# Reshaping a minibinder against a bacterial chemotaxis transducer

The binder covers a mostly helical surface of a bacterial methyl-accepting chemotaxis sensory transducer. Two stretches, far apart in sequence, form this surface and mix hydrophobic side chains with charged ones. The binder, a 94-residue miniprotein, meets them with its second and third helices.

Target sequence: MGLFDSFKKNSSAAPAATTANNPDTQELDFMSAIEAHVRWKVRLENYIDGNNAEKLDPDIVCQDNQCILGKWIYGAGQKYKDNPLFEEIRVVHTDFHKGAAQIIRMSDAGEKTAAMDMVQRGDHYKNSQRIKSKLARLHIELKGGEE

Starting binder: DDEEELKKLKSFEKQHKELQKKFLKFAEEGDEEKVEEIEKQFIAVYKKFKKMIKKVSDETIKEEMEEALEDNLDLFIKLLEKYLLKKLKKKLSQ

Here is the predicted structure of the unmutated complex.
């Protein structure tokens, strides 16, 4: 049932996606955003290893405003722009996308060992950990109500 | 007063450690429902812990407890990442 739930959601989204260009949803699903960034690790590893036929364009990947979190940061999330944790997330998220793009460029240039090191233990990995932890903290702050 | 605050804060640390242990168990078993339940319980304890820390008057104790709270969350997020990566890699290898 879970696989079919995901399939049905995708197959019914095309008309809703058109109307969602004016989304009333101002909430970010923080746990889904965390999971998406975990998937980026696997996605980059597979790209470097050549296990995925997917072509990744580093000029698109470096843009921090195309993903779900990025759209929220520069859209509905702006109501939290004076929150220091929100600004920390924005900065680290920008660096995450730049790092991912750099990893793709290194891999395309044949520097696959160095690219893998950045995914698994370098500054890009550290930024990924920071994003996940900061998203969890913000989620708790916003969903738990006040202090 | 300070001794009572420390007891309460150590109790929250103990609760987080027990939840992390349960998380590892259910994650290894592949019990997604229990994993989600542990996430909710961890966050509930985190909120209580954070509220209690704000009431601490001793700045040194307060800073120590804030650091412990952040360390507990960071460790839990690392456990969650390992779980999600293991699931994703298992799915892709099939």
């Amino acid at each position: 049932m879970g696989l079919f739930d995901s399939f049905k959601k995708n197959s019914s989204a095309a008309p809703a996606a058109t109307t969602a260009n004016n989304p009333d949803t101002q909430e970010l699903d923080f746990m889904s955003a965390i999971e998406a960034h975990v998937r980026w690790k696997v996605r980059l590893e597979n790209y470097i290893d050549g296990n995925n036929a997917e072509k990744l364009d580093p000029d698109i990947v470096c843009q921090d405003n195309q993903c779900i979190l990025g759209k929220w940061i520069y859209g509905a999330g702006q109501k939290y722009k004076d929150n220091p944790l929100f600004e920390e997330i924005r900065v680290v998220h920008t660096d995450f996308h730049k790092g991912a793009a750099q990893i793709i460029r290194m891999s395309d240039a044949g520097e696959k060992t160095a690219a893998m090191d950045m995914v698994q233990r370098g500054d890009h990995y550290k930024n990924s950990q920071r994003i996940k932890s900061k998203l969890a903290r913000l989620h708790i702050e916003l969903k738990g109500g006040e202090e | 007063d300070d001794e009572e605050e420390l007891k309460k804060l150590k109790s929250f640390e103990k609760q987080h450690k027990e939840l992390q242990k349960k998380f590892l168990k259910f994650a290894e078993e592949g019990d997604e429902e229990k994993v989600e339940e542990i996430e909710k319980q961890f966050i509930a304890v985190y909120k209580k812990f954070k509220k209690m820390i704000k009431k601490v008057s001793d700045e040194t104790i307060k800073e120590e407890m804030e650091e412990a709270l952040e360390d507990n969350l960071d460790l839990f997020i690392k456990l969650l990442e390992k779980y999600l990566l293991k699931k994703l890699k298992k799915k892709l290898s099939q």

All structures here are predicted, and every effect on binding is computed from them rather than measured. Each variant is built on the best design so far and compared with it. Mutations are always in the binder; three-letter residue names belong to the target unless marked as the binder's.

## Variant 1

Lysine 47, which lies against Ile140 and Gly144 from the second helix, changes to histidine. Predicted affinity falls. The model cannot place this variant reliably, so no contacts explain the loss.

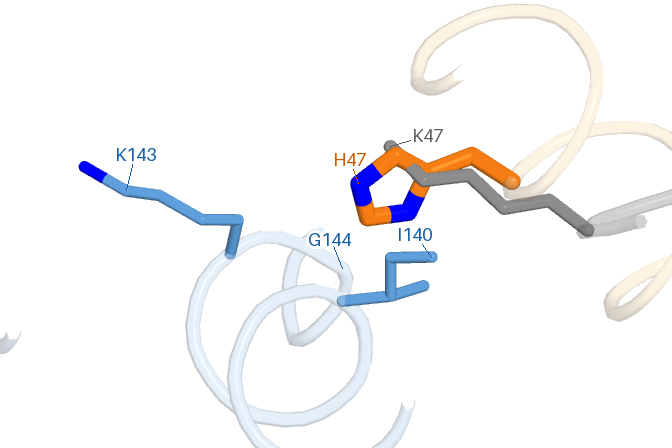
Lysine 47 to histidine near Ile140 and Gly144, with the old side chain gray, the new one orange and target residues blue. Only one of the repeated predictions is pictured each time, with dashes for its possible hydrogen bonds; the discussion ignores those that don't recur across predictions.

## Variant 2

The mutations are lysine 47 to isoleucine, lysine 50 to glutamine and isoleucine 77 to tyrosine. Position 47 touches Ile140 and Gly144, 50 has no stable partner, and 77 rests on Lys132 and Ala136. The variant underperforms in silico. Its placement is uncertain, and no single mutation can be blamed.

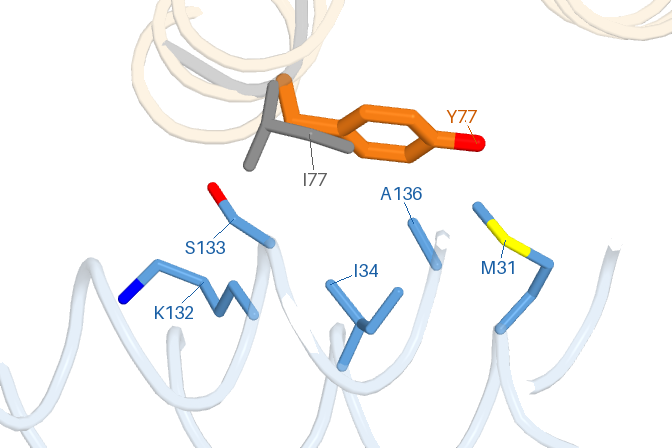
Isoleucine 77 to tyrosine near Lys132 and Ala136, overlaid on the earlier pose.

## Variant 3

Tyrosine 46 to histidine and isoleucine 77 to valine shrink side chains that touch Ile140 and Lys132/Ala136, respectively. Leucine 85 to tryptophan enlarges one beside Val38 and Lys41. Predicted affinity decreases, with no dependable structure to show why.

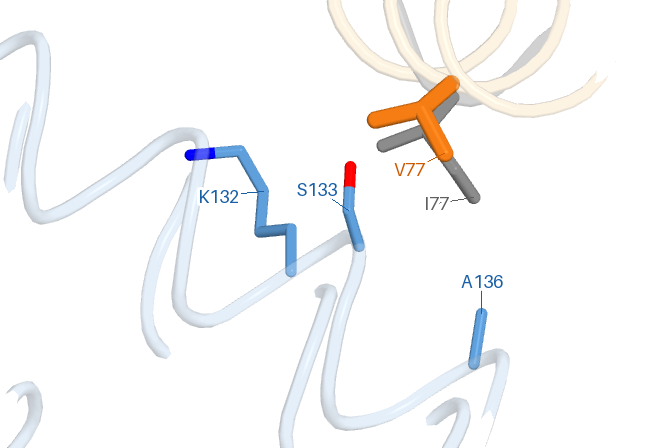
Isoleucine 77 to valine near Lys132 and Ala136, overlaid on the earlier pose.

## Variant 4

On the third helix, glutamate 81 touches Val38, hydrogen-bonds to Gln129 and forms a salt bridge with Lys132. With glutamate 81 to glutamine, binding is less likely, by the model. The pose is unresolved, but a neutral amide cannot form that salt bridge, a plausible cause.

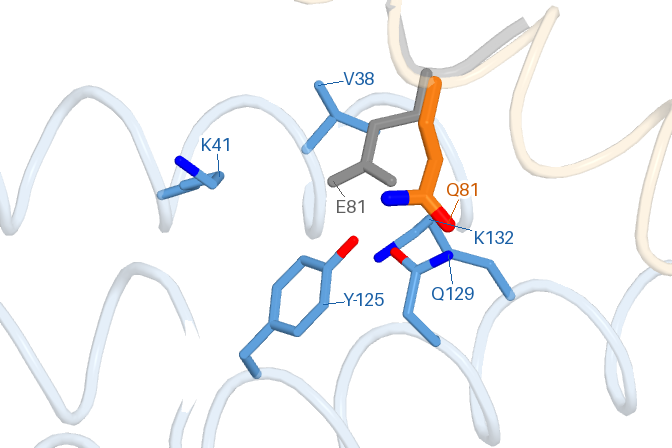
Glutamate 81 to glutamine near Gln129 and Lys132, overlaid on the earlier pose.

## Variant 5

This variant combines lysine 51 to tyrosine, lysine 54 to tyrosine and glutamate 70 to valine. The first lysine grazes Glu147, the second pairs with it, and the glutamate lies against Arg137. The predicted effect is negative. Without a trustworthy pose, the cause stays open, and the starting design remains the best so far.

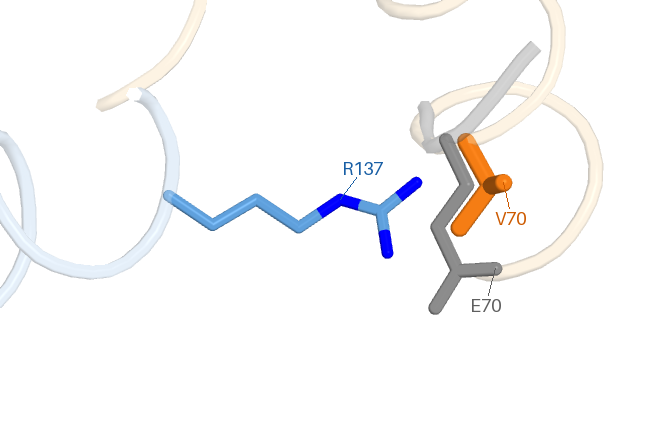
Glutamate 70 to valine beside Arg137, overlaid on the earlier pose.

## Variant 6

Glutamate 81 to aspartate shortens the acid that meets Val38, Gln129 and Lys132. Predicted affinity rises, and the mutation is kept. Aspartate leaves Val38 but retains the Gln129 hydrogen bond and Lys132 salt bridge. Set beside the glutamine result, this suggests that charge matters and a shorter reach suits the site.

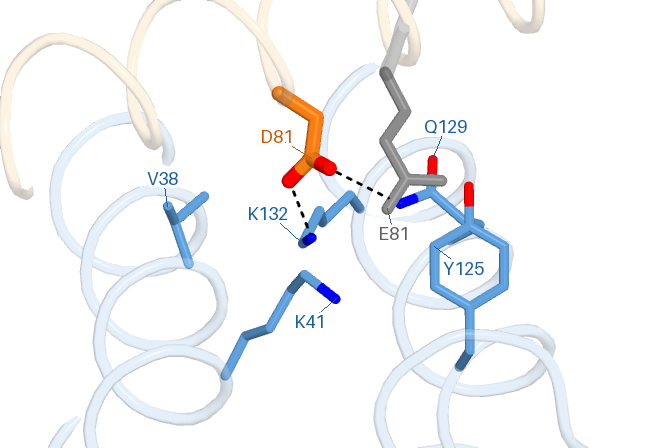
Aspartate replacing glutamate 81 near Gln129 and Lys132.

## Variant 7

Lysine 89, now touching Val42 and paired with Glu45, changes to arginine. This outperforms in silico and is carried forward. The salt bridge persists, the Val42 contact goes, and the pose shifts, bringing the binder's Leu84 against Phe7. Arginine's broad guanidinium may suit Glu45, though the shift could also contribute.

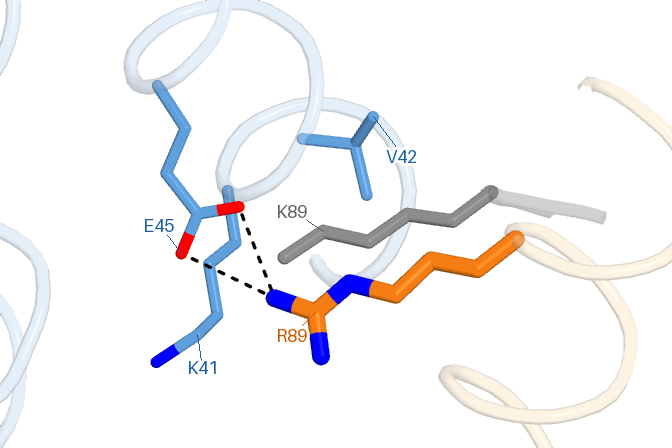
Lysine 89 to arginine beside Val42 and Glu45.

## Variant 8

The second helix receives glutamate 39 to tyrosine, tyrosine 46 to asparagine and lysine 47 to histidine. The glutamate touches Leu3 and Phe4 and hydrogen-bonds to the Leu3 backbone; the other two rest on Ile140. Predicted affinity increases greatly, and all three are kept.

The pose shifts again. The binder's Tyr39 lies against Met31 and His139 and hydrogen-bonds to the latter, plausibly a good use of a ring with a polar tip. Its Asn46 stays on Ile140, its His47 touches Lys143 and hydrogen-bonds to the Ile140 backbone, and its Lys87 gains a salt bridge with Glu35. Credit cannot be divided. Histidine 47 alone did worse in variant 1, so its effect may depend on context.

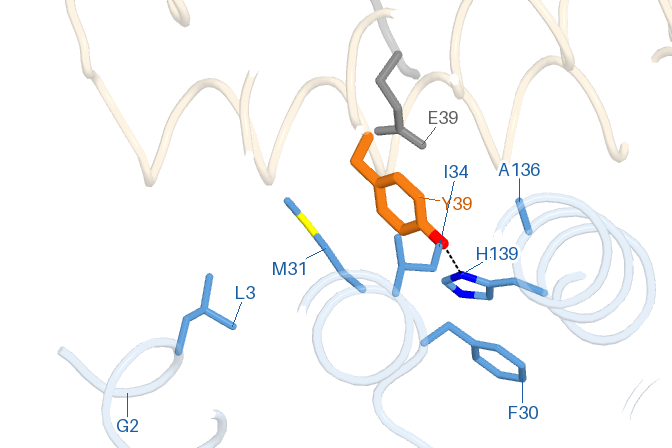
Glutamate 39 to tyrosine near Leu3, Met31 and His139.

## Variant 9

Next come tyrosine 39 to arginine, asparagine 46 to aspartate and leucine 84 to methionine. The old residues touch Met31/His139, Ile140 and Glu35/Val38, respectively. Predicted affinity falls steeply. Arginine loses His139 and aspartate only brushes Ile140, while methionine keeps its partners and adds Phe4. The weakened second-helix contacts may be responsible.

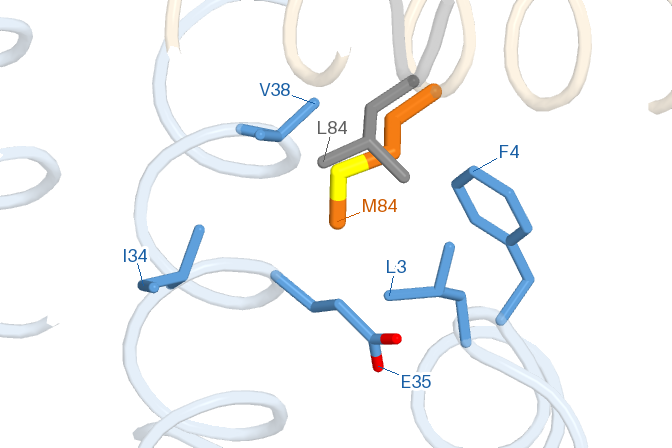
Leucine 84 to methionine near Phe4, Glu35 and Val38.

## Variant 10

Phenylalanine 42 to tryptophan and isoleucine 43 to tyrosine accompany glutamate 70 to glycine. Position 42 skims Ile140, 43 sits against His139, Ile140 and Lys143, and 70 pairs with Arg137. The variant is much less likely to bind, by the model. The new tyrosine keeps isoleucine's partners, but the binder's Tyr39 loses its packing against His139, and glycine offers Arg137 only a backbone hydrogen bond. Crowding and a less stable helix are both possible.

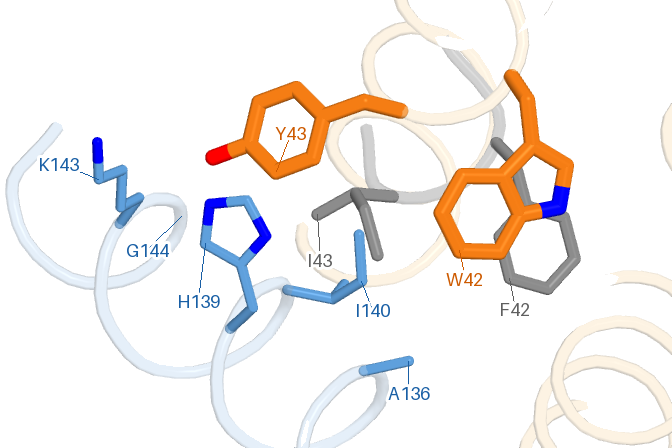
Isoleucine 43 to tyrosine and phenylalanine 42 to tryptophan near His139 and Ile140.

## Variant 11

Glycine 30 to lysine, in a loop, and methionine 52 to threonine alter residues with no lasting target contact. Leucine 88 to alanine trims one touching Val38 and Arg39. The predicted effect is positive, and all three carry forward. Alanine keeps Arg39, positions 30 and 52 stay uninvolved, and the binder's Arg89 gains Val42. The contacts do not clearly explain the gain.

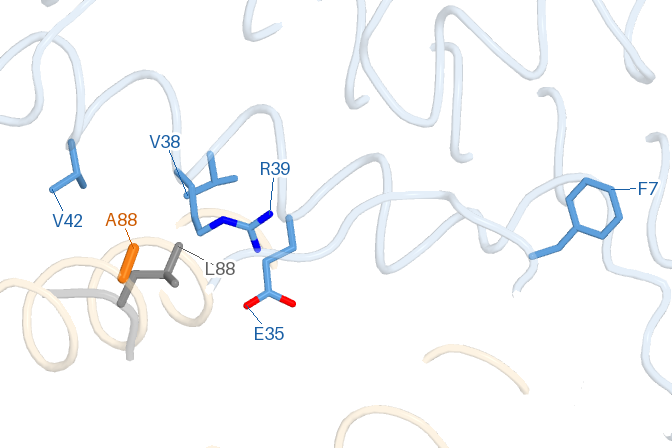
Leucine 88 to alanine near Val38, Arg39 and Val42.

## Variant 12

Here the mutations are isoleucine 43 to leucine, leucine 73 to phenylalanine and leucine 85 to valine. The original residues cover His139/Ile140/Lys143, Arg137/Ile140 and Val38/Lys41, respectively. Predicted affinity decreases sharply. Phenylalanine adds Ala136 and valine keeps its partners, but position 43 loses Lys143, and packing by the binder's Tyr39 on His139 and Asn46 on Ile140 disappears. Shape seems to matter here as well as hydrophobicity.

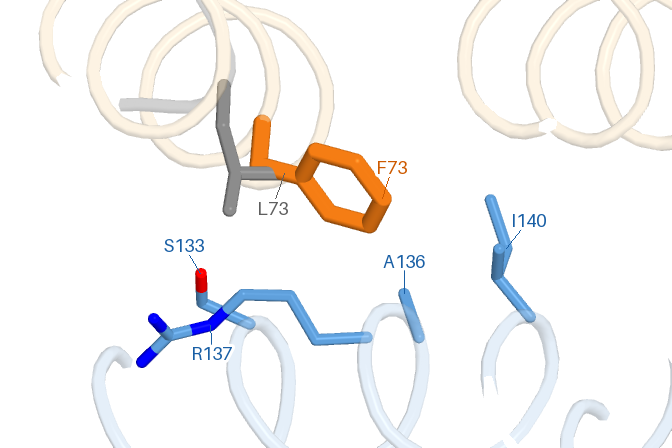
Leucine 73 to phenylalanine near Ala136, Arg137 and Ile140.

## Variant 13

Glutamate 36 to phenylalanine replaces an acid touching Met31 near the like-charged Asp29. Lysine 50 to arginine and aspartate 81 to alanine alter the partners of Glu141 and Lys132. The combination underperforms in silico. Phenylalanine keeps Met31, but both salt bridges vanish, which probably outweighs any relief of repulsion.

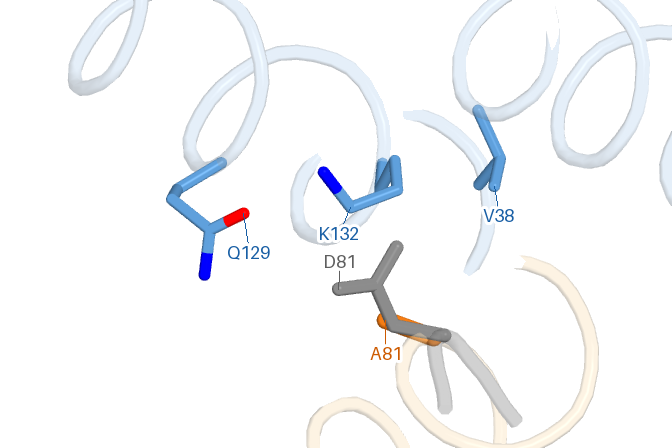
Aspartate 81 to alanine near Gln129 and Lys132.

## Variant 14

Lysine 62 to arginine, away from the interface, joins glutamate 70 to alanine and leucine 92 to alanine, at residues meeting Arg137 and Val42. Predicted affinity is essentially unchanged, and the variant is not kept. The salt bridge from position 70 goes, so it appears dispensable. Position 92 now only grazes Val42 and Asn46, while the binder's Ala88 picks up Val42.

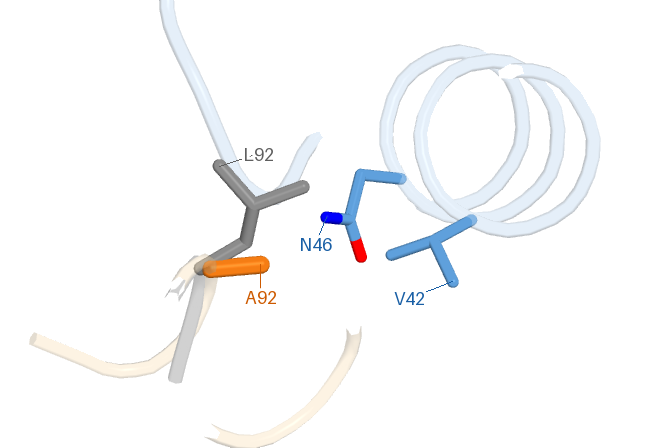
Leucine 92 to alanine near Val42 and Asn46.

## Variant 15

The mutations are phenylalanine 42 to methionine, alanine 88 to isoleucine and arginine 89 to leucine. Position 42 brushes Ile140, 88 touches Arg39, and 89 touches Val42 and pairs with Glu45 near the like-charged Lys41. The predicted effect is about neutral, so the best design so far stands. Methionine makes no stable contact, isoleucine adds Val38 and Val42, and leucine keeps Val42. Extra packing may offset the lost salt bridge.

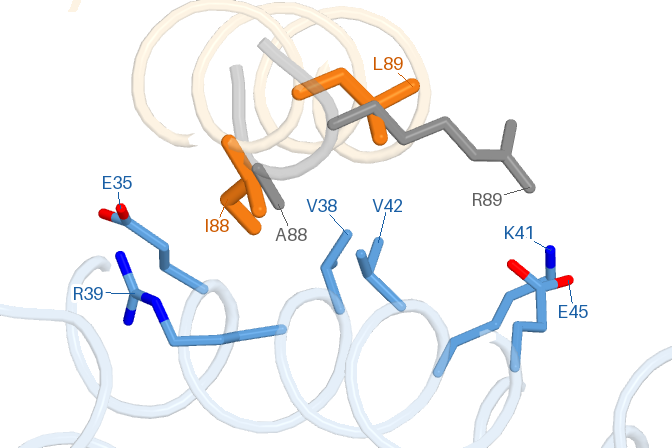
Alanine 88 to isoleucine and arginine 89 to leucine near Val38, Val42 and Glu45.

## Variant 16

Leucine 73 to tyrosine, leucine 80 to alanine and lysine 87 to arginine change residues touching Arg137/Ile140, Ile34 and Glu35, respectively. Predicted affinity falls markedly. Tyrosine keeps its partners and arginine retains the Glu35 salt bridge, but alanine no longer reaches Ile34. That gap, or a ring at 73 as in variant 12, could explain the loss.

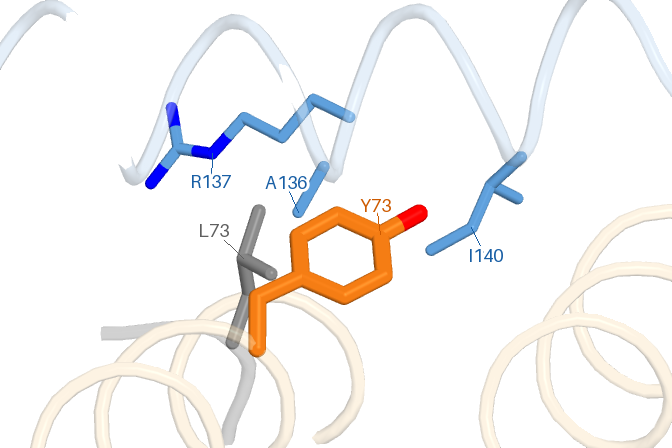
Leucine 73 to tyrosine near Arg137 and Ile140.

## Variant 17

Leucine 84, which lies against Glu35 and Val38, changes to lysine. Binding is far less likely, by the model. Lysine forms a salt bridge with Glu35, but the binder's Lys87 loses its own, and its Ala88 and Arg89 lose Arg39 and Val42. The site apparently prefers a compact, branched hydrophobe, which also fits the methionine variant.

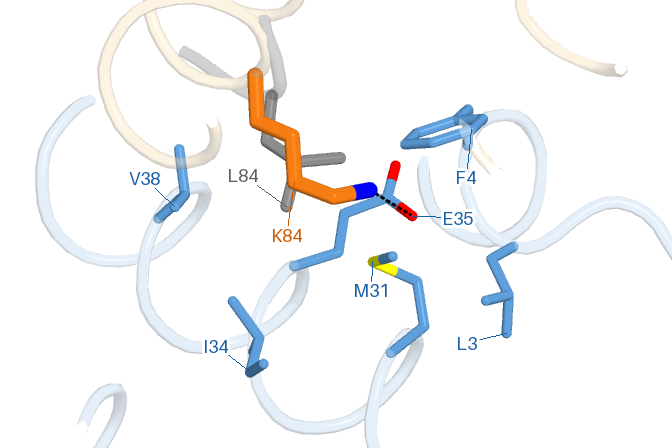
Leucine 84 to lysine near Glu35 and Val38.

## Variant 18

Valine 35 to alanine, tyrosine 39 to phenylalanine and leucine 84 to arginine come together. Valine skims Met31, tyrosine touches Met31 and hydrogen-bonds to His139, and leucine covers Glu35 and Val38. The predicted effect is strongly negative. No reliable pose emerges, though the missing hydroxyl and another charge at 84 are both plausible causes.

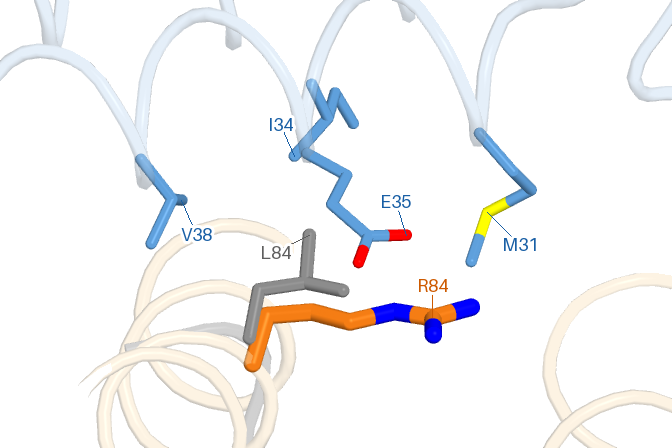
Leucine 84 to arginine near Glu35 and Val38.

## What this target wants from a binder

The best design overall is variant 11, which also carries the mutations of variants 6, 7 and 8. Its interface is confidently modelled, and its predicted affinity is far above that of the start.

Final binder: DDEEELKKLKSFEKQHKELQKKFLKFAEEKDEEKVEEIYKQFIAVNHKFKKTIKKVSDETIKEEMEEALEDNLDLFIKLLDKYLLKKARKKLSQ

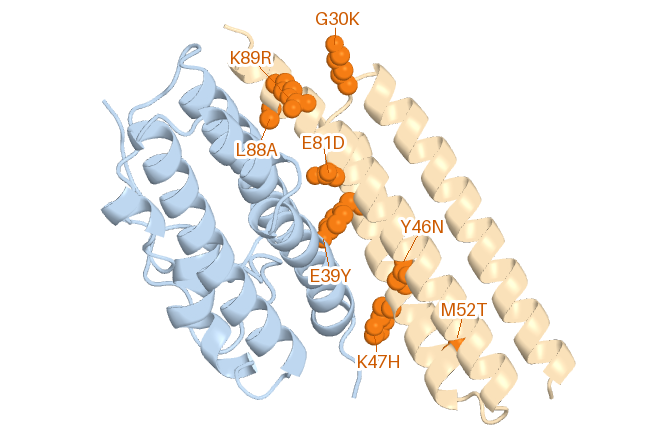
The final complex, with the target pale blue, the binder pale orange and side chains that differ from the start as orange spheres.

The predictions favor aliphatic packing: binder isoleucines at 43 and 77 and leucines at 73, 80, 84 and 85, covering Ile34, Val38, Ala136 and Ile140. On the second helix they favor tyrosine at 39 against Met31 and His139, as a set with asparagine at 46 and histidine at 47.

Among charges, single mutations support aspartate at 81 for Lys132 and arginine at 89 for Glu45, although the latter can apparently be traded for packing. Lysines at 50 and 87 pair with Glu141 and Glu35. Binder positions 70, 88 and 92 look more tolerant.

The predictions argue against neutralizing position 81 or placing a positive charge at 84. Rings at 43, 73 or 77 and replacements for the tyrosine at 39 also fare poorly, though these appear only alongside other mutations.